# Designing a nanobody against a HicA family toxin

The target is a type II toxin-antitoxin system HicA family toxin from Myxococcota: MTKKAKLLASIRNNPKDVRFDELVTVLEAVGFVRVRQSGSHAIYQHANHPLELVNLQATKDGKAKPYQVSQVIAVLDRCKLEL

The starting nanobody, numbered sequentially along its chain: QVQLVESGGGLVQAGGSLRLACIASGRTLNDYVIAWFRQAPGKEREFVAAIVWSGGLTYYGESVKGRFTISRDNAKNTVYLQMNRLKPEDTAVYFCAAIDLQFTRLSSPDDYDFWGQGTQVTVSS

Structure prediction before any mutation:
Amino acid sequence: MTKKAKLLASIRNNPKDVRFDELVTVLEAVGFVRVRQSGSHAIYQHANHPLELVNLQATKDGKAKPYQVSQVIAVLDRCKLEL
Amino acid sequence: QVQLVESGGGLVQAGGSLRLACIASGRTLNDYVIAWFRQAPGKEREFVAAIVWSGGLTYYGESVKGRFTISRDNAKNTVYLQMNRLKPEDTAVYFCAAIDLQFTRLSSPDDYDFWGQGTQVTVSS
Repeated sequence: MTKKAKLLASIRNNPKDVRFDELVTVLEAVGFVRVRQSGSHAIYQHANHPLELVNLQATKDGKAKPYQVSQVIAVLDRCKLEL
Repeated sequence: QVQLVESGGGLVQAGGSLRLACIASGRTLNDYVIAWFRQAPGKEREFVAAIVWSGGLTYYGESVKGRFTISRDNAKNTVYLQMNRLKPEDTAVYFCAAIDLQFTRLSSPDDYDFWGQGTQVTVSS
């Protein structure tokens, strides 16, 4: 299991305690690319799933908001994206 | 609160063109996605097109890509759907919908919070 696959497994096991940079790392690892950045907001798109738009917002404490973690996990599952 | 009113529907012959408008009121749209969905009789709502209001990123369903164009007019709080080379299978009630940009599955009607009442488009063969 790769370092990034272990990271995704950790996020699935404890989605309420996830750092923002970890969430971005996994999102990029499965093929999402940032297509727009405005301040703390970043919009990500995947070439094979162009209607699955992911908007992440960085926080002051570096922790990912639980709803953003849930949205990313749901996107990965809907798109069958694995590491 | 966002209120959406569609207009511009009607009867058109195959190969023709039609432009729909979705007029928004109540709030500024800066942090919203505005989308068009359509529903033919006996079918589920189908994603047609979406625009991220700020910055103007646009998205299209595969069945309309290359034929339909979504755009916006900031001054009028209006989103347009230009429909070209219309086919009988484009016949449907067209709905405008809106959602906060933080919710990101563009093609899922269940994710959209605000809906217009719809405008009928009929394409005769």

All structures and outcomes here are computed predictions, untested by experiment.

## S54Y and T104N

The binder's Ser54, in CDR2, makes a backbone hydrogen bond to target Arg36. Its Thr104, in CDR3, pairs backbones with target Leu53 and touches Leu53 and Val54. What do S54Y and T104N do to binding?

Prediction: They weaken it. No reliable complex emerges, and either swap could be responsible. The starting design remains the running best.

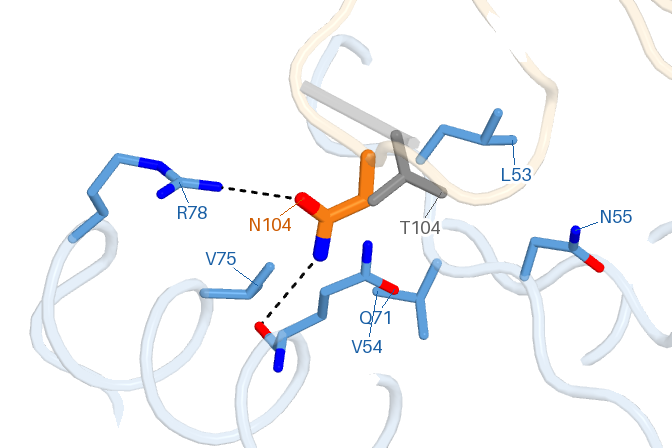
T104N near target Leu53, Val54 and Gln71, with the old side chain gray, the new one orange and target residues blue. The close-ups each come from a single predicted structure, whose polar contacts are dashed; the text counts only contacts that most of the models share.

## L57F and R105E

Leu57 in CDR2 rests against target Arg36, and Arg105 in CDR3 against the like-charged target Arg78. What happens when the binder carries L57F and R105E?

Prediction: Binding probably deteriorates. Reversing the charge looks attractive on paper, but this candidate cannot be placed confidently.

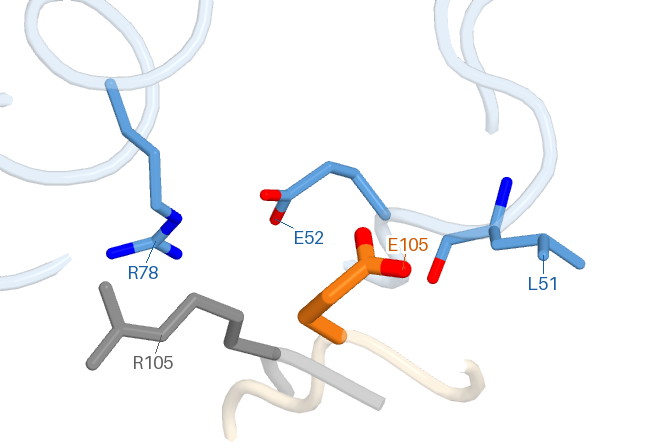
R105E with target Leu51, Glu52 and Arg78.

## Q102L and R105D

Gln102 in CDR3 has a backbone hydrogen bond to target Gln71, while binder Arg105 lies by target Arg78. What is the expected effect of Q102L with R105D?

Prediction: Diminished binding. The pose is again uncertain, leaving no contacts to interpret.

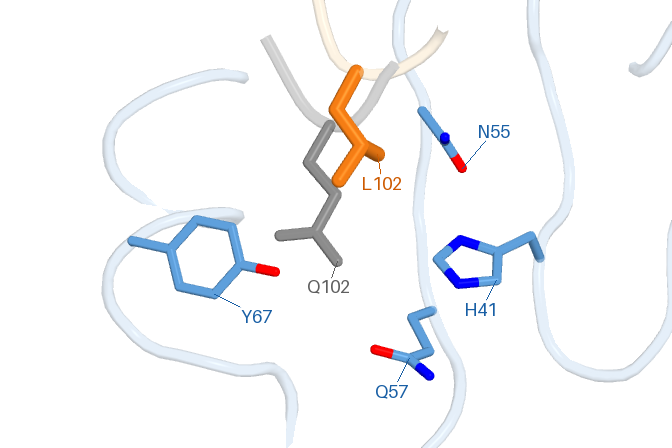
Q102L with target His41, Asn55, Gln57 and Tyr67.

## R105D and S107Y

Besides binder Arg105, next to target Arg78, this candidate changes CDR3's Ser107, which grazes target Leu51. Could R105D and S107Y boost binding?

Prediction: No, they likely reduce it, and no dependable pose results. An acid at 105 might be repelled by nearby target Glu52, though it is never tested alone.

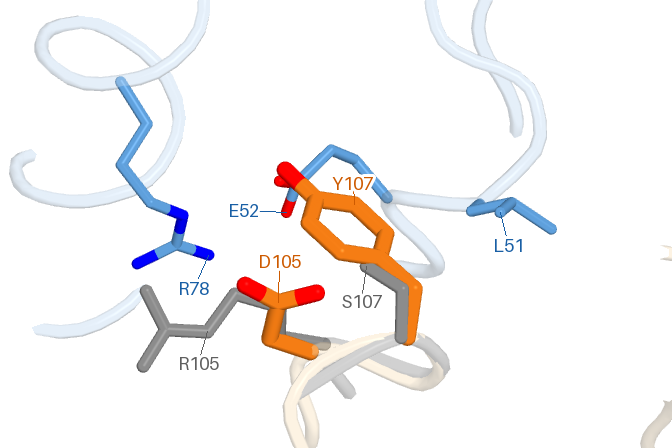
R105D and S107Y laid onto the earlier design's pose, with target Leu51, Glu52 and Arg78.

## S54D

Binder Ser54 holds target Arg36 through a backbone hydrogen bond. What does S54D do to binding?

Prediction: Nothing notable; binding holds steady. Asp54 keeps that bond, adding a salt bridge to target Arg36 and a hydrogen bond to target Ser38. The cost of stripping water from charged groups may cancel the gain. The swap is not kept.

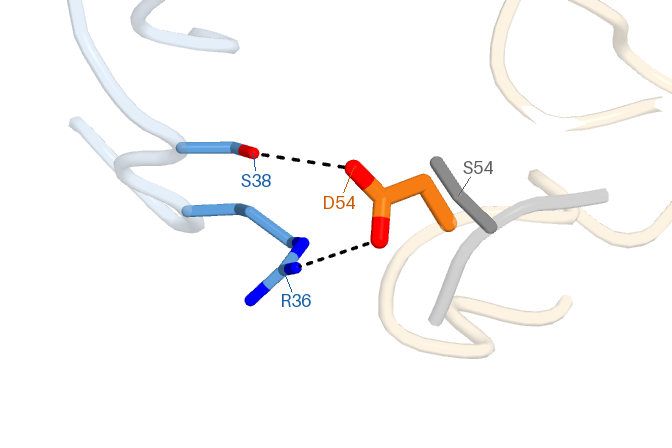
S54D with target Arg36 and Ser38.

## Y59D and L106F

Tyr59 in CDR2 and Leu106 in CDR3 both contact target Leu51 and Leu53, and Leu106 also pairs backbones with Leu51. How does binding respond to Y59D and L106F?

Prediction: It probably deteriorates. The model finds no convincing arrangement. A charge beside these leucines, or a bulkier ring, could disturb the hydrophobic fit.

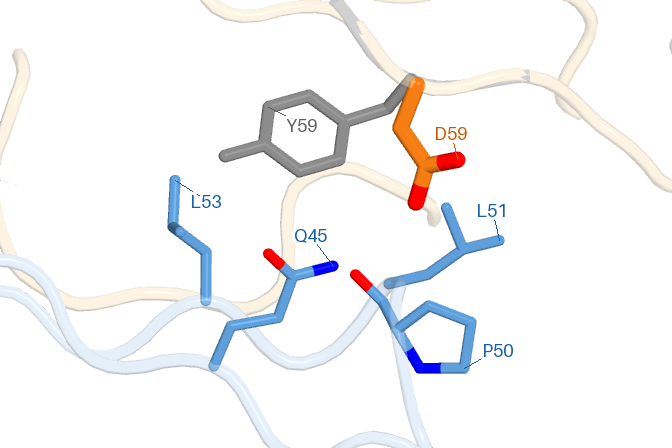
Y59D laid onto the earlier design's pose, with target Gln45, Pro50, Leu51 and Leu53.

## L57R and L101F

Binder Leu57 touches target Arg36, and CDR3's Leu101 touches target Ile43. What effect should we expect from L57R and L101F?

Prediction: Diminished binding, with no trustworthy pose. Repulsion between the new arginine and target Arg36 is plausible, as is crowding by the phenylalanine.

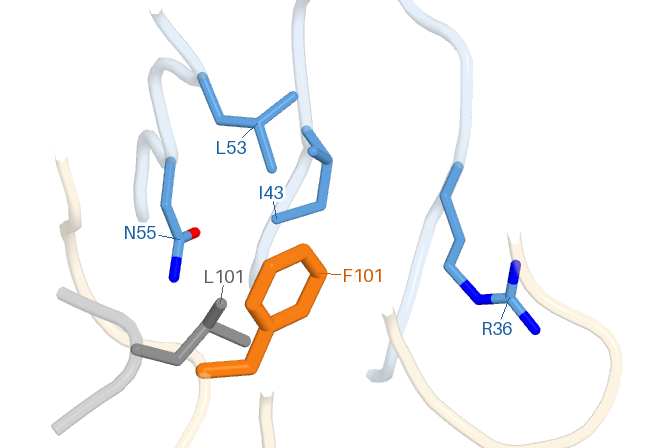
L101F with target Arg36, Ile43, Leu53 and Asn55.

## S54I and I99R

Binder Ser54 has its backbone bond to target Arg36, whereas CDR3's Ile99 makes no lasting target contact. Could S54I and I99R boost binding?

Prediction: Yes, they likely do, and this candidate becomes the running best. Ile54 packs against target Ser38, while Arg99 has no lasting contact either. Binder Asp31, Leu57 and Tyr59 gain contacts with target His41, Val35 and Gln45 respectively, and binder Leu101 leaves target Ile43. The loops seem to resettle, but neither swap can claim the credit alone.

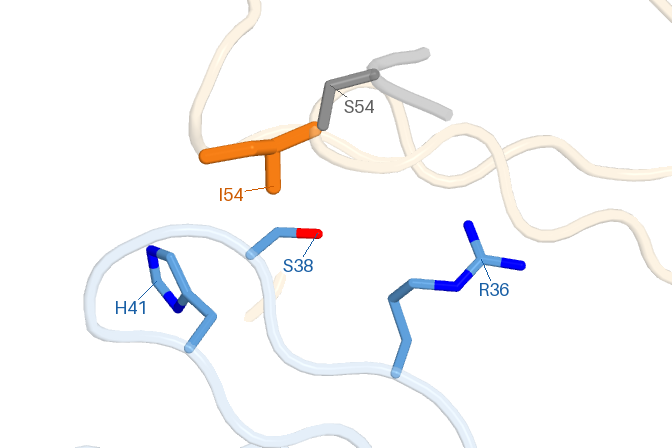
S54I with target Arg36, Ser38 and His41.

## L57Y and F103N

Binder Leu57 now lies across target Val35, Arg36 and Ile43. Phe103 in CDR3 only brushes target Leu53 and Gln71. What do L57Y and F103N do to binding?

Prediction: They strengthen it, and both are carried forward. Tyr57 keeps the leucine's contacts and hydrogen-bonds to target Gln45. Asn103 nestles against target Val54, Asn55 and Gln71, hydrogen-bonding to Gln71 and the Asn55 backbone. These bonds plausibly outweigh the contacts that binder Asp31 and Tyr59 lose with target His41 and Gln45.

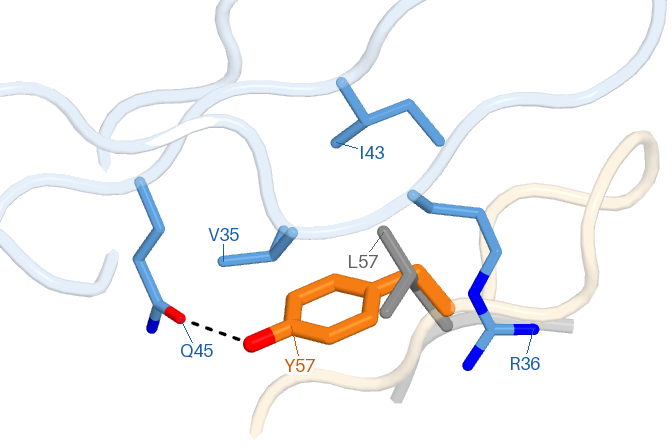
L57Y with target Val35, Arg36, Ile43 and Gln45.

## I54V and Y57F

In the running best, Ile54 touches target His41, and Tyr57 covers target Val35, Arg36 and Ile43 while bonding to Gln45. What happens with I54V and Y57F?

Prediction: Binding probably deteriorates sharply. Both new residues keep the same neighbors, but the hydrogen bond to target Gln45 disappears. That points to the tyrosine's hydroxyl, although the smaller valine may contribute.

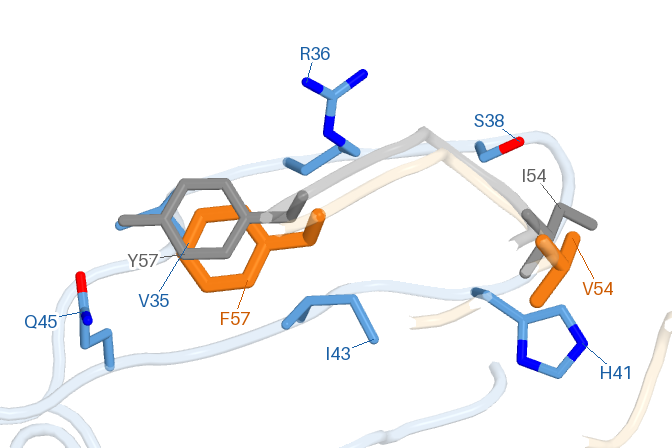
Y57F and I54V with target Val35, Arg36, His41, Ile43 and Gln45.

## R99S

Binder Arg99 makes only glancing contact with target Leu53. What is the expected effect of R99S?

Prediction: Greatly diminished binding, with no reliable pose. This lone swap shows that Arg99 matters more than its contacts explain. Perhaps it supports the shape of CDR3.

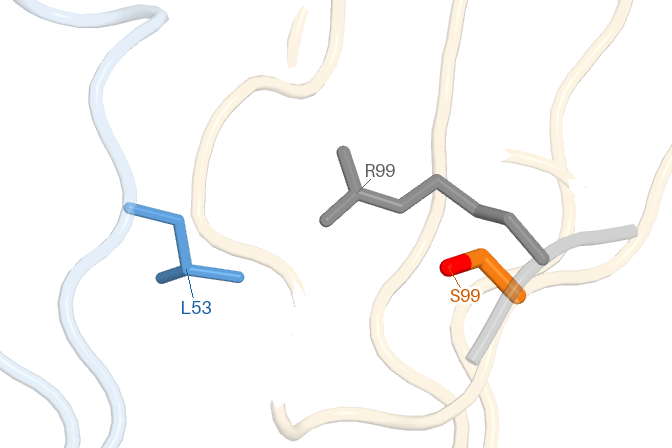
R99S with target Leu53.

## G55D and Y57F

Gly55 in CDR2 makes a backbone hydrogen bond to target Arg36, and binder Tyr57 spans target Val35, Arg36, Ile43 and Gln45. Could G55D and Y57F boost binding?

Prediction: No, they likely reduce it. Asp55 forms a salt bridge with target Arg36, but Phe57 touches only that arginine, and binder Ile54 leaves target His41. New contacts from binder Tyr59, Gln102 and Thr104 apparently fail to compensate.

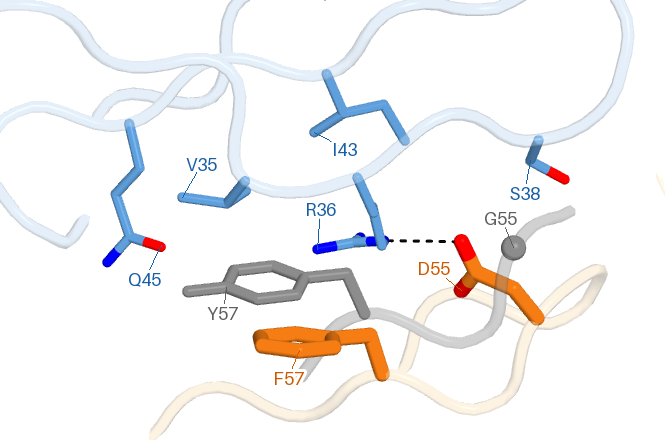
Y57F and G55D with target Val35, Arg36, Ile43 and Gln45.

## Y57I and L106F

Binder Tyr57 bonds to target Gln45, and binder Leu106 sits against target Leu51 and Leu53. What do Y57I and L106F do to binding?

Prediction: They weaken it greatly. The complex becomes uncertain, perhaps because two anchoring points change at once.

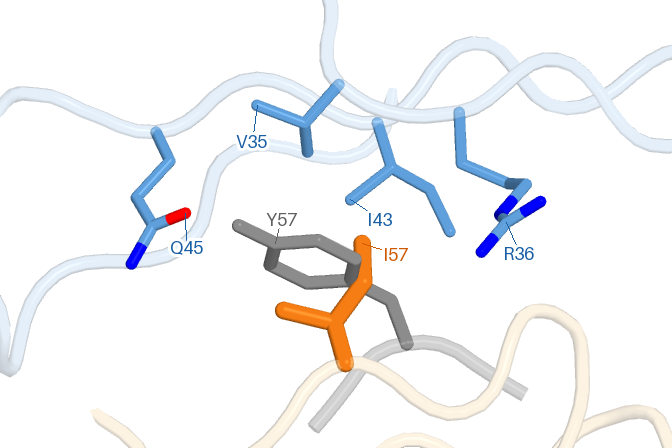
Y57I with target Val35, Arg36, Ile43 and Gln45.

## G56N and L101F

Gly56 in CDR2 skims target Arg36, while binder Leu101 now contacts target Leu53 and Asn55. What happens when the binder carries G56N and L101F?

Prediction: Binding probably falls steeply, and no credible pose remains. The loop may need glycine's flexibility, or the ring may not fit.

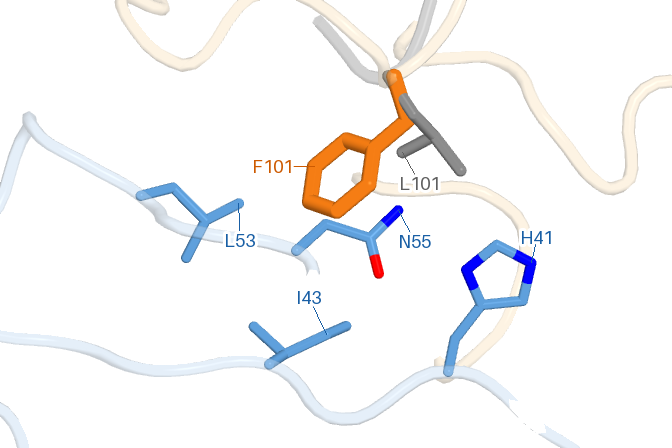
L101F with target His41, Ile43, Leu53 and Asn55.

## Q102T

Binder Gln102 now only lightly touches target Leu53 and Gln71. What effect should we expect from Q102T?

Prediction: Greatly enhanced binding, making this the running best. Thr102 touches the target just as lightly, but neighboring Asn103 gains contact with target Leu53. The short, branched side chain may steady CDR3, since the contacts alone hardly explain so large a gain.

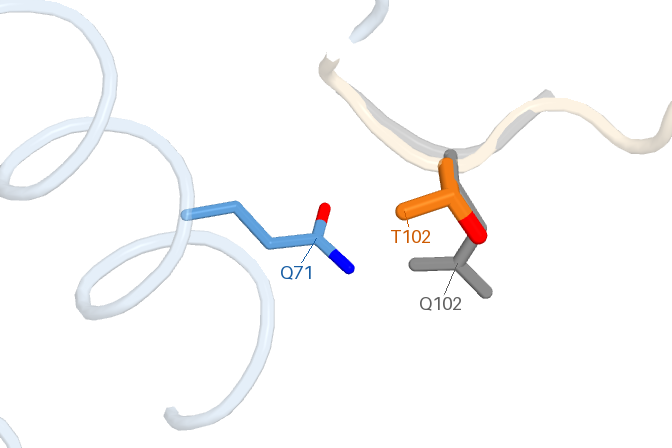
Q102T with target Gln71.

## Y57L and T102Q

Binder Tyr57 bonds to target Gln45, and binder Thr102 grazes target Leu53 and Gln71. Could restoring the original residues with Y57L and T102Q boost binding?

Prediction: No, it likely reduces binding sharply. Gln102 reaches target Tyr67 and Gln71, but Leu57 misses target Gln45. Binder Val52 and Asn103 also lose target Ile43 and Leu53 respectively. Extra contacts from binder Ile54 and Leu101 seem a poor exchange.

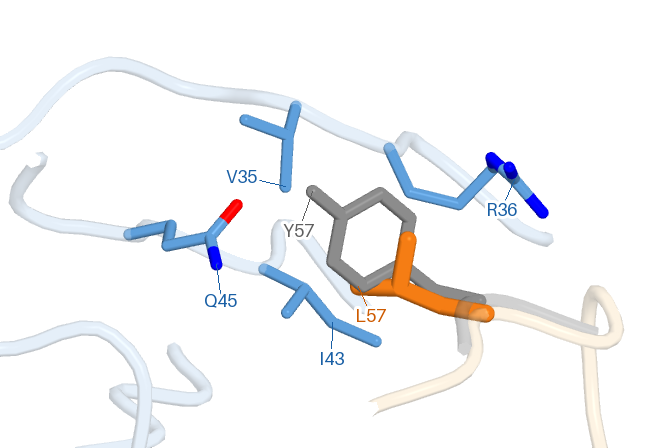
Y57L with target Val35, Arg36, Ile43 and Gln45.

## R99I and T102F

Binder Arg99 and Thr102 both brush target Leu53, and Thr102 also Gln71. What do R99I and T102F do to binding?

Prediction: They weaken it greatly. Ile99 makes no lasting contact, and Phe102 leans on target Tyr67. Despite gains elsewhere, binder Val52 and Tyr57 lose target Ile43, and binder Asn103 loses target Leu53. This fits the idea that positions 99 and 102 help seat the loops.

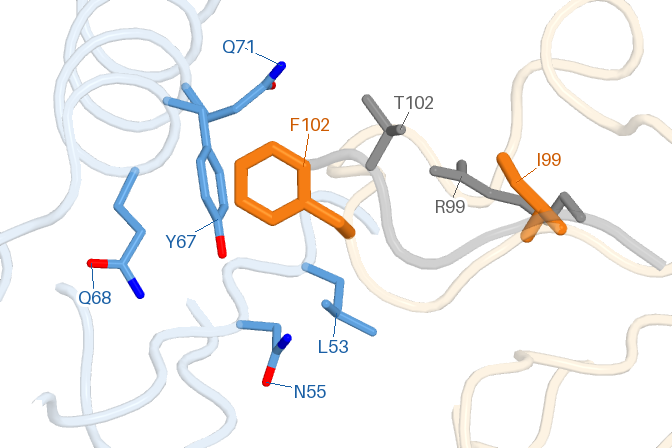
T102F and R99I with target Leu53, Asn55, Tyr67 and Gln71.

## V52S and L101Q

Val52 in CDR2 packs against target Ile43, and binder Leu101 lightly touches target His41, Leu53 and Asn55. How does binding respond to V52S and L101Q?

Prediction: It probably deteriorates sharply. The binder cannot be placed with confidence, perhaps because polar groups suit this largely hydrophobic patch poorly.

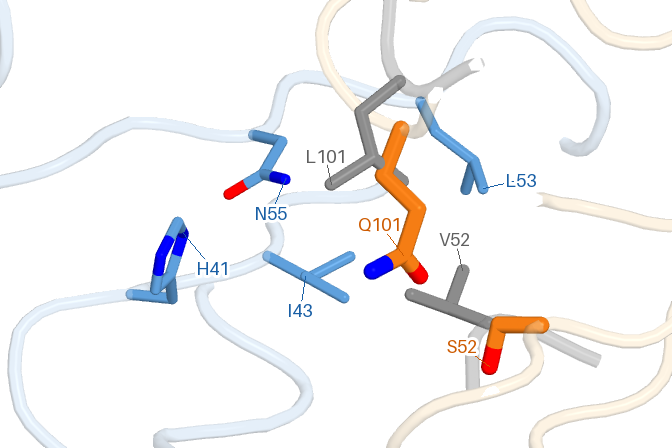
L101Q and V52S with target His41, Ile43, Leu53 and Asn55.

## Y57D and N103I

Binder Tyr57 hydrogen-bonds to target Gln45, and binder Asn103 to target Gln71 and the Asn55 backbone. What is the expected effect of Y57D and N103I?

Prediction: Greatly diminished binding, without a dependable pose. Aspartate lacks the ring's reach, and isoleucine's side chain cannot hydrogen-bond, so both sites probably suffer.

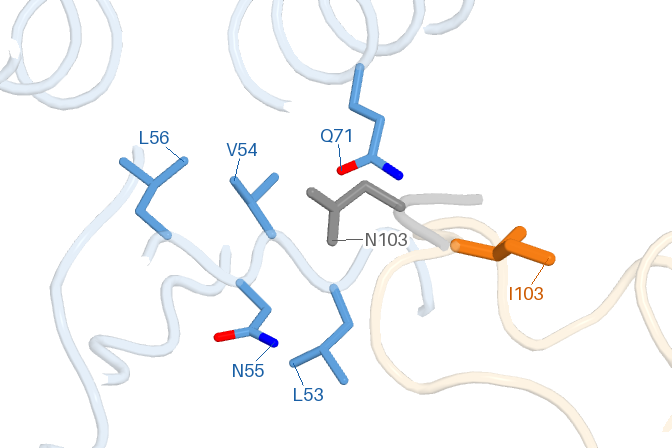
N103I with target Leu53, Val54, Asn55 and Gln71.

## What this target wants

The overall best carries S54I, L57Y, I99R, Q102T and F103N. It has a confidently modelled interface and is predicted to bind far better than the starting design.

Its sequence: QVQLVESGGGLVQAGGSLRLACIASGRTLNDYVIAWFRQAPGKEREFVAAIVWIGGYTYYGESVKGRFTISRDNAKNTVYLQMNRLKPEDTAVYFCAARDLTNTRLSSPDDYDFWGQGTQVTVSS

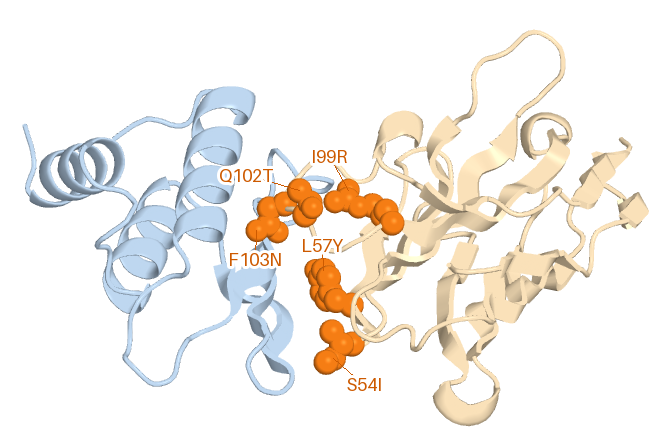
The whole final complex, with the target pale blue, the binder pale orange and side chains that differ from the start as orange spheres.

In CDR2, the predictions favor Tyr57, whose ring covers target Val35, Arg36 and Ile43 while its hydroxyl reaches Gln45. Around it, hydrophobic Val52 and Ile54 meet target Ile43 and His41, and Gly55 makes a backbone bond to target Arg36.

In CDR3, they favor a small amide, Asn103, bonding to target Asn55 and Gln71. Binder Thr104 and Leu106 pair backbones with target Leu53 and Leu51, and binder Phe47, Tyr59 and Leu106 shelter Leu51 with nonpolar surface. Arg99 and Thr102 scarcely touch the target, yet single swaps show large predicted effects at both positions.

The predictions discourage removing the tyrosine at 57, the arginine at 99 or the threonine at 102. Candidates with phenylalanine at 101 or 106, or an acid at 105, also fare worse, though those swaps are only tested in pairs. Neither candidate that adds a salt bridge to target Arg36 improves predicted binding, so close packing and well-placed hydrogen bonds look more useful here than charge matching.